The target was diaminopimelate epimerase from Synergistota, an enzyme of bacterial lysine biosynthesis. The site addressed by the binder consisted mostly of loops, together with parts of strands and a short helical stretch.

Target sequence: MLEFTKIQGNGNDFIVIDNREGSMTSPDLSRLAASICERRQSVGADGLLVVEMSERENFTMRLFNNDGSEGEMCGNGARCIARYAWEKKIAGEKMSFETLAGPIHGVVTAPFVELDMGETNLSQGFWGQSLKVEGETFPFVYLVVGVPHCVLFVDNLEDFSHDSLRDIGRTVRYDTHRFPKGTNVNFVQRSGERTLKVVTYERGVEDLTLSCGTGSTASAIAASIVWEMAAPIQVQNPGGDNWVTVSFNETRSICKTYLTGKTVMIAEGRLYDEALPKDIE

Starting sequence of the 89-residue minibinder: SYLEEIRRVKFRGTRTGKIIILQILKTESGRKLFQIGLSEDDDEDKAEYFLFSTQNAELMEKELRELIPELSEEDVEKIMKEVKEALSQ

Modelled complex:
Amino acid sequence: MLEFTKIQGNGNDFIVIDNREGSMTSPDLSRLAASICERRQSVGADGLLVVEMSERENFTMRLFNNDGSEGEMCGNGARCIARYAWEKKIAGEKMSFETLAGPIHGVVTAPFVELDMGETNLSQGFWGQSLKVEGETFPFVYLVVGVPHCVLFVDNLEDFSHDSLRDIGRTVRYDTHRFPKGTNVNFVQRSGERTLKVVTYERGVEDLTLSCGTGSTASAIAASIVWEMAAPIQVQNPGGDNWVTVSFNETRSICKTYLTGKTVMIAEGRLYDEALPKDIE
Amino acid sequence: SYLEEIRRVKFRGTRTGKIIILQILKTESGRKLFQIGLSEDDDEDKAEYFLFSTQNAELMEKELRELIPELSEEDVEKIMKEVKEALSQ
Repeated sequence: MLEFTKIQGNGNDFIVIDNREGSMTSPDLSRLAASICERRQSVGADGLLVVEMSERENFTMRLFNNDGSEGEMCGNGARCIARYAWEKKIAGEKMSFETLAGPIHGVVTAPFVELDMGETNLSQGFWGQSLKVEGETFPFVYLVVGVPHCVLFVDNLEDFSHDSLRDIGRTVRYDTHRFPKGTNVNFVQRSGERTLKVVTYERGVEDLTLSCGTGSTASAIAASIVWEMAAPIQVQNPGGDNWVTVSFNETRSICKTYLTGKTVMIAEGRLYDEALPKDIE
Repeated sequence: SYLEEIRRVKFRGTRTGKIIILQILKTESGRKLFQIGLSEDDDEDKAEYFLFSTQNAELMEKELRELIPELSEEDVEKIMKEVKEALSQ
């Protein structure tokens, strides 16, 4: 029987297991993820998070998508595994962990986790321009928060259907004339003095998502500059909220960001051997 | 009411031969942003853009030279004349 914990962040749910003893190999973990993440047939989740030992950091985070493929990093997953590590006394409230995308630093104040999003170089963006897409015109900015992000400003997100936002997002995502490496697309509405509503078309997912941590961060940076919105900035995603702090260096060419989001410990239990892939039992 | 473009200057760089685009943008509070595009002759959509948000002309000039070292002294002087004028308003 295999012990597990189910946790979600902003509607992105995960099964979490402890593999610090190293008894499961990468092929084992891939098959496990594809099996136990299957909804209705097993526990069900978007992915499997695995805690492993690290020589350099408090632990190693591994992420397997529900199709068994290994991912590099996911901000919702990073918050979930940080919360898990603190709850299981694997790490203290301030922690760091290795990922395929590099080390991540976090602080757990349950049920919240704050992630260090690093530095964003503002000198490498496009500002004060507009896109015309499917008969609509969007003022937009472009910046890199780890990965490319377009921030399209909208007056009222409710004027757009889900299908319309997805179609617009796909068009911008694949505009390689403007964005040679493609881009994530964030539709951003100012909804309060320090509040944004955001919907993201996520590159790699190729659809609208419930939330995107770097998208929330990019949107908050954009709002901080365009509207001089004071931090902390509340970003309302379809799946849940994030809070972003933004600070600038002296030249205002670089900003430093932290992203906070809620986690929910859903359940823990043990999987029966009959529910596990062959040879993991 | 996102960003207002208050100035646009376009000229050919004396060393690079590229088209240099200087945009001066203004926020609602009056803060100035300076965006510089380097474009192959006829395609501004493929231009490489650099954003400068400091309100200090000396810091901007230093950063400009570091980020775009291929600009000639004449090009830098032309850009910085526009920047200094905008910051004085």

All structures and binding outcomes described here were computed, and none was measured.

In the starting model, binder residues Leu25, Gln35, Tyr49 and Leu51 lay against the target loop carrying Phe126 and Trp127. The binder's Tyr2 occupied a hydrophobic patch formed by target Pro139, Phe153, Val226 and Trp227, while polar contacts reached target His177, Arg178, Glu228, Arg252 and Ser253. Each trial was built on the best design so far and compared with it, and only improvements were carried forward.

Trial 1 gave the binder glutamate in place of Tyr2, arginine in place of Leu3 and histidine in place of Gln23. This variant was predicted to lose much of its affinity. No reliable complex emerged, so the new contacts were unknown. Tyr2 and Leu3 had covered largely nonpolar surface around target Val226, which probably suited charged side chains poorly.

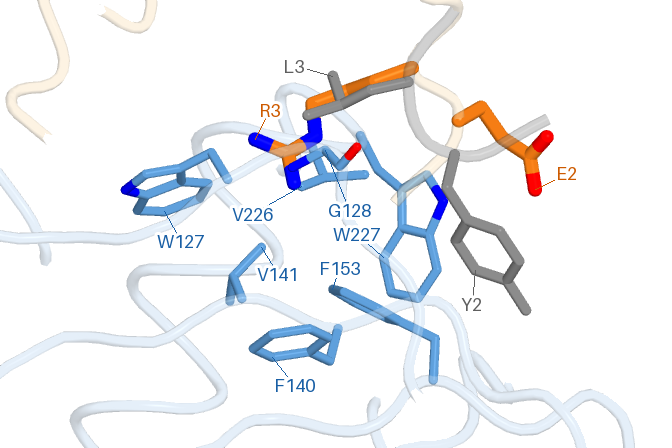
Glutamate in place of Tyr2 and arginine in place of Leu3, overlaid on the earlier pose near target Phe153, Val226 and Trp227, with old side chains gray, new ones orange and target residues blue. Each close-up shows one of several predicted models, with close polar atoms joined by dashes; a bond that most other predictions lack is treated as absent in the text.

In trial 2, with tryptophan in place of Arg31 and asparagine in place of Leu51, the modelled association deteriorated sharply. The binder could not be placed with confidence. Its Leu51 had rested on target Trp127, and a polar amide was plausibly a poor partner for that ring, although the bulky tryptophan may also have contributed.

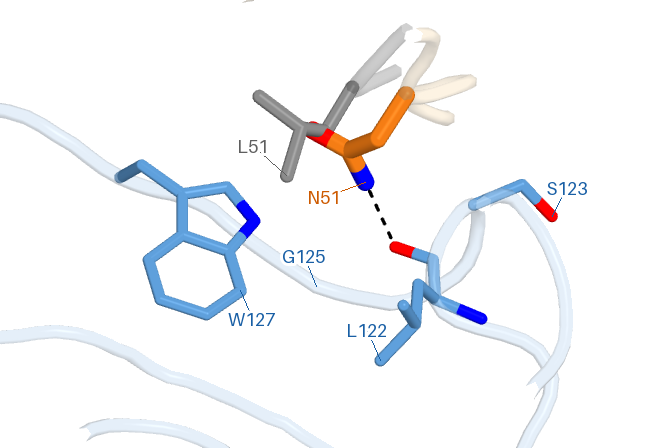
Asparagine in place of Leu51, with target Leu122, Ser123 and Trp127.

In trial 3, incorporating alanine in place of Gly13 and arginine in place of Lys46 boosted predicted affinity. The arginine lay against target His177 as the lysine had, and binder position 13 made no lasting contact before or after, so these contacts did not explain the gain. Both mutations were carried forward.

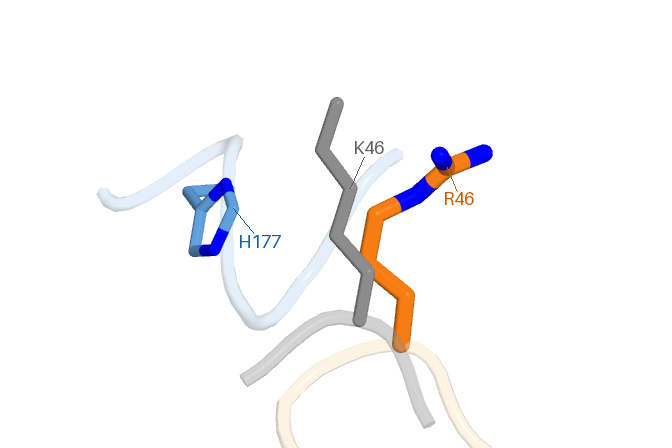
Arginine in place of Lys46, beside target His177.

In trial 4, with proline in place of both Arg31 and Arg46, the binder was expected to bind far less tightly. Its position on the target became uncertain. Binder Arg31 had touched target Glu228 and Arg252, and Arg46 had touched target His177. Proline lacks both arginine's reach and a backbone amide hydrogen, and may have distorted the strand at position 31.

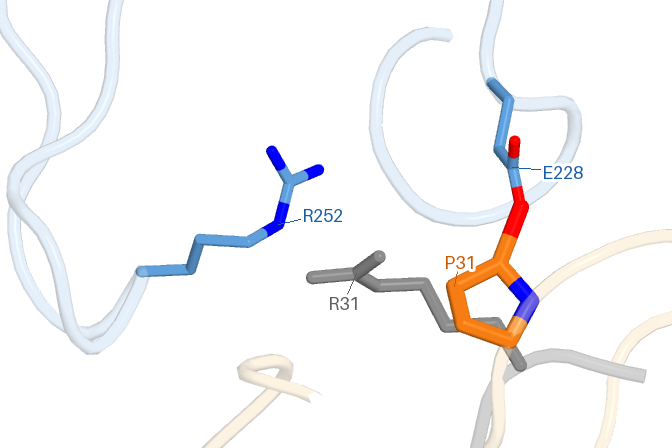
Proline in place of Arg31, with target Glu228 and Arg252.

Trial 5 put leucine in place of Tyr2, lysine in place of Leu51 and phenylalanine in place of Leu59. The variant showed a large loss of computed affinity. Binder Leu2 stayed on the hydrophobic patch but lacked tyrosine's hydrogen bonds to the backbone of target Gly128 and Phe140. Lys51 gained hydrogen bonds to the target backbone at Ser123, Gln124 and Tyr142, and Phe59 added contact with target Thr251. These additions may have been outweighed by the missing tyrosine bonds or the cost of holding a charge against aromatic rings.

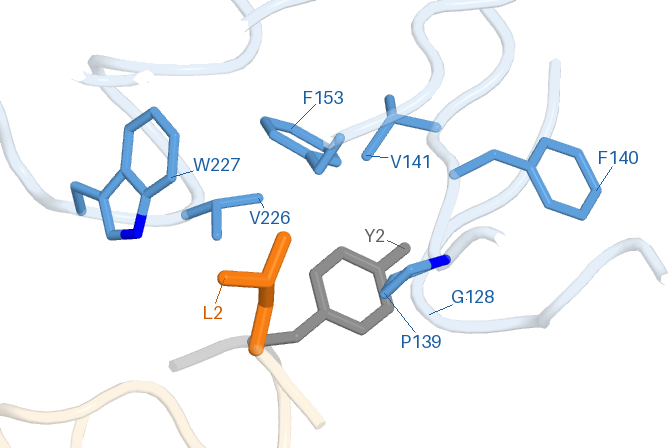
Leucine in place of Tyr2, among target Gly128, Pro139, Phe140 and Phe153.

In trial 6, with aspartate in place of Arg46 and methionine in place of Tyr49, the predicted association weakened. Binder Met49 still met target Phe126, but the short Asp46 made no lasting contact with target His177. The binder's neighbouring Asp45 also lost its contact with that histidine and its salt bridge to target Arg178, suggesting that another negative charge unsettled this already acidic binder loop.

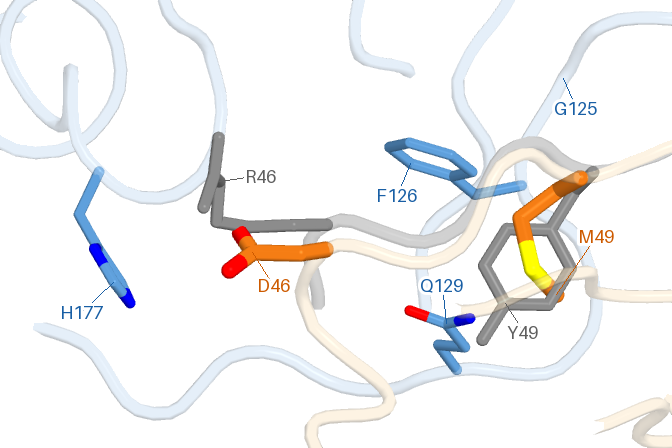
Methionine in place of Tyr49 and aspartate in place of Arg46, with target Phe126 and His177.

In trial 7, introducing methionine in place of Ser1 and alanine in place of Arg31 reduced modelled affinity. Binder residue 1 kept its backbone hydrogen bond to target Trp227, whereas Ala31 only grazed target Glu228. Removing the arginine relieved a like-charge pairing with target Arg252, but its packing against both residues may have been worth more.

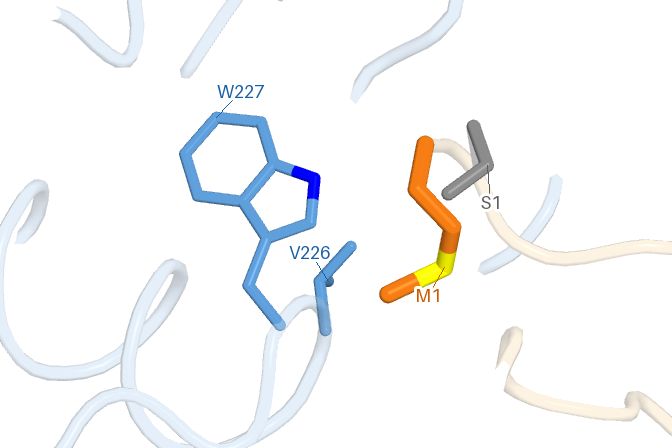
Methionine in place of Ser1, near target Val226 and Trp227.

In trial 8, with asparagine in place of Asp43, lysine in place of Leu51 and valine in place of Leu67, much weaker binding was expected. No dependable binding geometry was found. Of the replaced binder residues, only Leu51 had made substantial contact, against target Trp127. As in trial 5, lysine at this position was a plausible cause, though it was never tested alone.

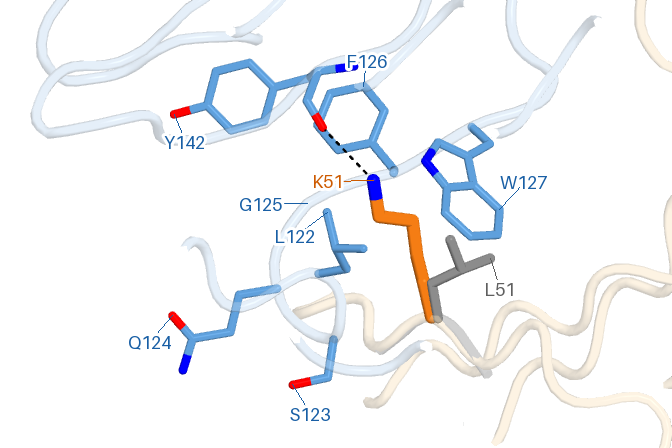
Lysine in place of Leu51, with target Ser123, Phe126, Trp127 and Tyr142.

Trial 9 put threonine in place of Ser1 and lysine in place of Leu25. This variant was predicted to lose affinity. Binder Thr1 no longer bonded to target Trp227. Lys25 formed hydrogen bonds to the backbone of target Trp127 and Gly128 but gave up leucine's packing on that tryptophan. The new bonds may not have repaid the cost of stripping water from the lysine.

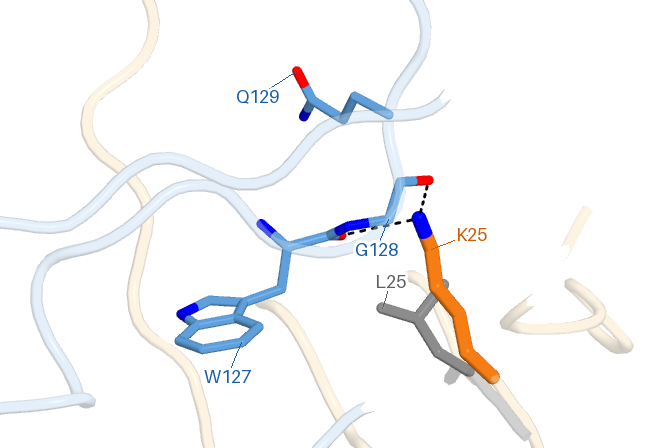
Lysine in place of Leu25, beside target Trp127 and Gly128.

In trial 10, with phenylalanine in place of Leu51, alanine in place of Ser53 and glutamate in place of Leu67, the computed association improved. Where leucine had touched only target Trp127, Phe51 also reached Leu122 and Ile225, and its backbone paired with that of target Ser123. Binder Glu67 met the same serine and hydrogen-bonded to target Gln124, while Ala53 gave up hydrogen bonding to target Arg252. The aromatic ring probably filled the hydrophobic space better, although its contribution was not isolated. All three mutations were kept.

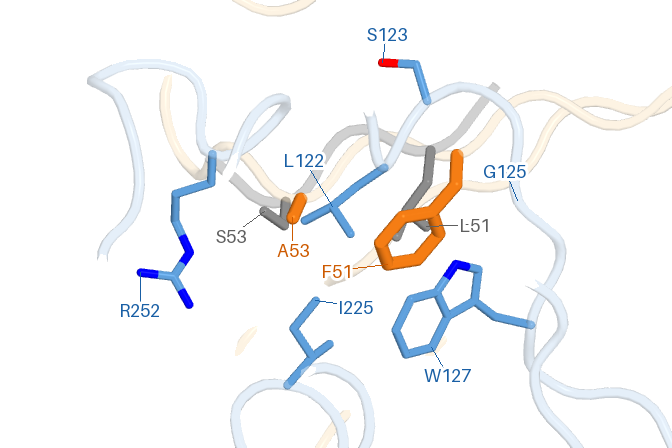
Phenylalanine in place of Leu51 and alanine in place of Ser53, with target Leu122, Trp127, Ile225 and Arg252.

In trial 11, incorporating glycine in place of Arg7, serine in place of Gln35 and arginine in place of Lys84 raised predicted affinity. Binder positions 7 and 84 made no persistent contact. Ser35 only brushed target Trp127, giving up glutamine's packing on Phe126 and Trp127 and its bond to the latter's backbone, and binder Leu25 and Leu33 lost packing too. However, binder Tyr2, Gln23 and Tyr49 gained hydrogen bonds to the backbone of target Gln129, Gly128 and Gly125, respectively. The smaller serine may have let the binder settle differently along this loop. This variant became the best design so far.

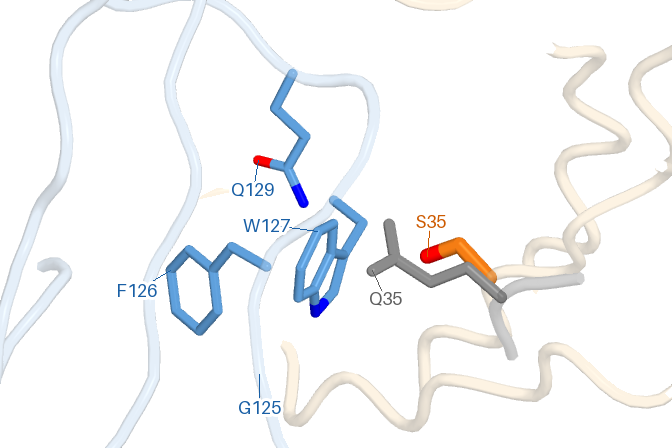
Serine in place of Gln35, near target Phe126 and Trp127.

In trial 12, with histidine in place of Arg46 and methionine in place of Phe51, the binder was expected to bind much less tightly. Its His46 still touched target His177. Met51 lay along target Gly125, Phe126 and Trp127 but no longer reached Leu122 or Ile225, and the backbone bonds to target Ser123 and Gly125 disappeared. A flexible chain seemed a poor substitute for the ring.

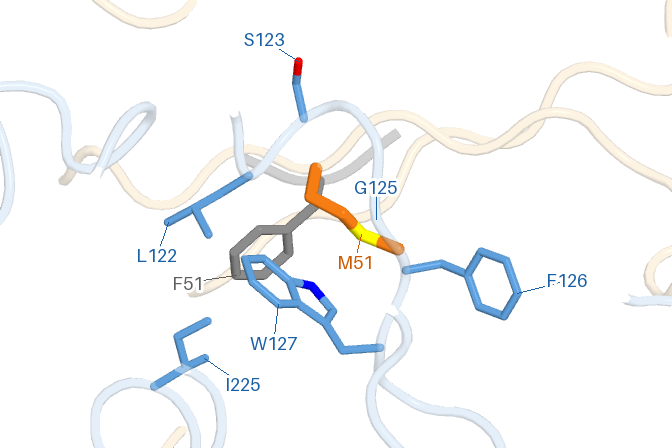
Methionine in place of Phe51, with target Leu122, Trp127 and Ile225.

Trial 13 put tyrosine in place of Phe50 and histidine in place of Glu67. The variant roughly kept its predicted affinity and was not adopted. Binder Tyr50 rested on target Gln124 and His67 on target Ser123, as their predecessors had, suggesting that this polar edge tolerated some variation.

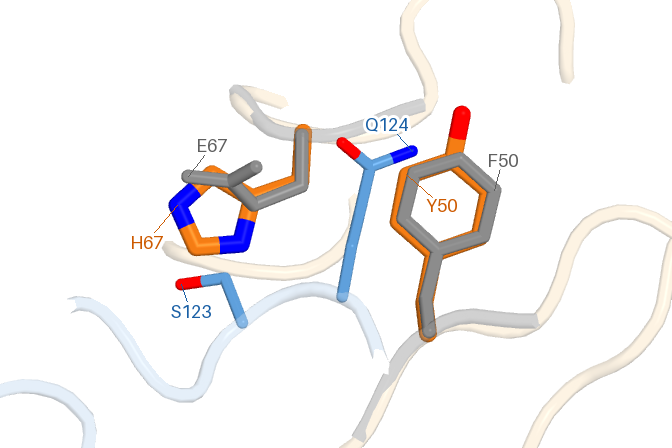
Tyrosine in place of Phe50 and histidine in place of Glu67, beside target Ser123 and Gln124.

In trial 14, with threonine in place of both Ser29 and Ser35 and methionine in place of Leu59, the modelled association deteriorated greatly. Binder Thr29 retained the hydrogen bond to target Glu228, Thr35 still only skimmed target Trp127, and Met59 kept contact with target Thr251 but not Glu250. The backbone bond between binder Tyr49 and target Gly125 was lost. These modest changes did not fully explain so large a drop.

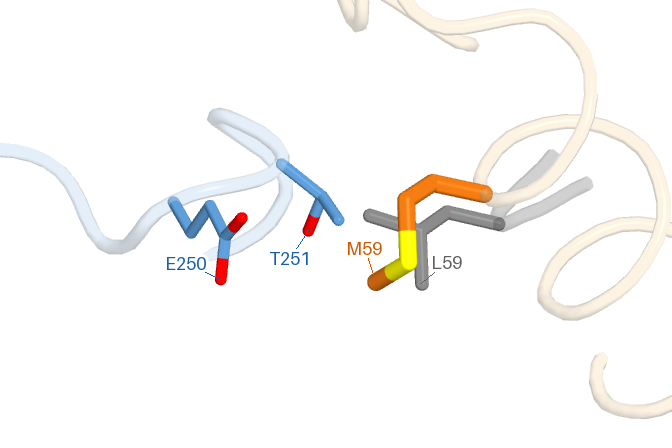
Methionine in place of Leu59, near target Glu250 and Thr251.

In trial 15, introducing glycine in place of Ser35, alanine in place of Arg46 and tyrosine in place of Glu63 cut computed affinity severely. The resulting complex was too uncertain to interpret. Binder Glu63 had hydrogen-bonded to target Thr251 and Ser253, and Arg46 had leaned on target His177. Losing either interaction could have mattered, as could glycine loosening a binder strand.

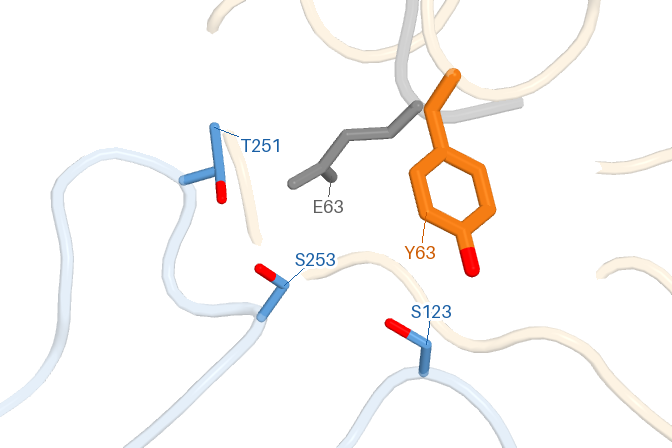
Tyrosine in place of Glu63, overlaid on the earlier pose near target Thr251 and Ser253.

In trial 16, with asparagine in place of Thr27, serine in place of Tyr49 and tyrosine in place of Phe51, far weaker binding was expected. Binder Tyr51 preserved phenylalanine's contacts, although its hydroxyl may have been costly in nonpolar surroundings. Ser49 still touched target Phe126 but lost the packing on Gln129 and the backbone bond to Gly125. Binder Asn27 kept a hydrogen bond to target Glu228, while Ser29 lost its own. New contacts, including a salt bridge from binder Glu28 to target Arg190, apparently did not compensate.

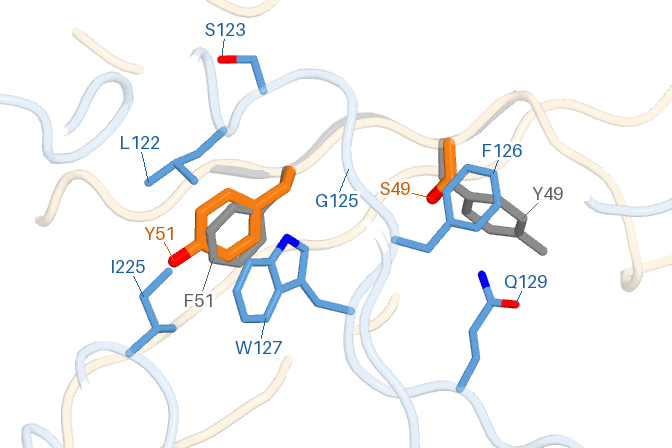
Tyrosine in place of Phe51 and serine in place of Tyr49, with target Gly125, Phe126, Trp127 and Ile225.

In trial 17, incorporating lysine in place of Arg46 and valine in place of Glu67 left predicted affinity essentially unaltered, and neither mutation was kept. Binder Lys46 maintained the contact with target His177, and Val67 that with target Ser123. Either long, basic side chain therefore seemed acceptable at position 46.

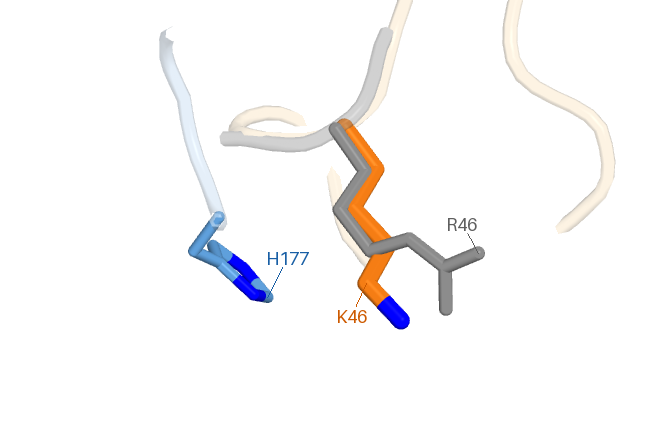
Lysine in place of Arg46, beside target His177.

The best design overall came from trial 11. It had a confidently modelled interface and was predicted to bind far better than the starting binder, from which it differed by Gly7, Ala13, Ser35, Arg46, Phe51, Ala53, Glu67 and Arg84.

Final sequence: SYLEEIGRVKFRATRTGKIIILQILKTESGRKLFSIGLSEDDDEDRAEYFFFATQNAELMEKELREEIPELSEEDVEKIMKEVREALSQ

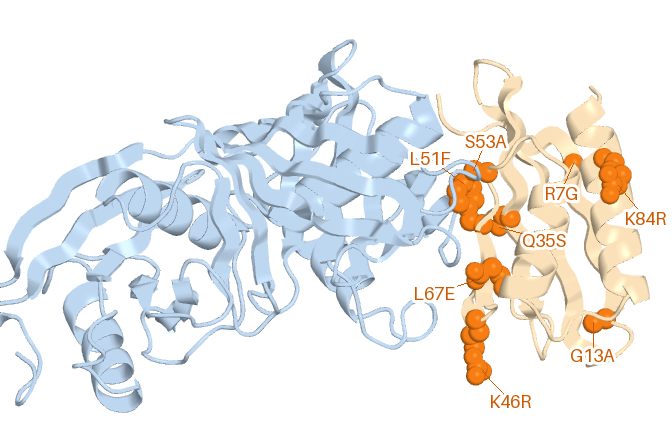
The whole final complex, with the target pale blue, the binder pale orange and side chains that differ from the start as orange spheres.

Because every trial combined mutations, the preferences at individual positions remained inferences. The predictions favored an interface carried by aromatic binder residues: phenylalanine at 51 against target Leu122, Trp127 and Ile225; tyrosine at 49 against target Phe126 and Gln129; and tyrosine at 2, covering the hydrophobic patch while hydrogen-bonding to the target backbone. They also favored backbone pairing with target Ser123 and Gly125, with serine at binder position 35 rather than glutamine, threonine or glycine.

Around this core, the favored binders kept arginine or lysine at 46 against target His177, Asp45 paired with target Arg178, and Thr27, Ser29 and Arg31 around target Glu228. Their Leu59 and Glu63 met the target loop from Glu250 to Ser253, while binder position 67 accepted glutamate, histidine or valine. The predictions disfavored variants that put charges at binder positions 2, 3, 25 or 51, removed the aromatic rings, replaced Arg31, or placed proline or a short or acidic residue at 46. Extra hydrogen bonds gave no predicted benefit where they came from lysine replacing a hydrophobic residue beside target Trp127.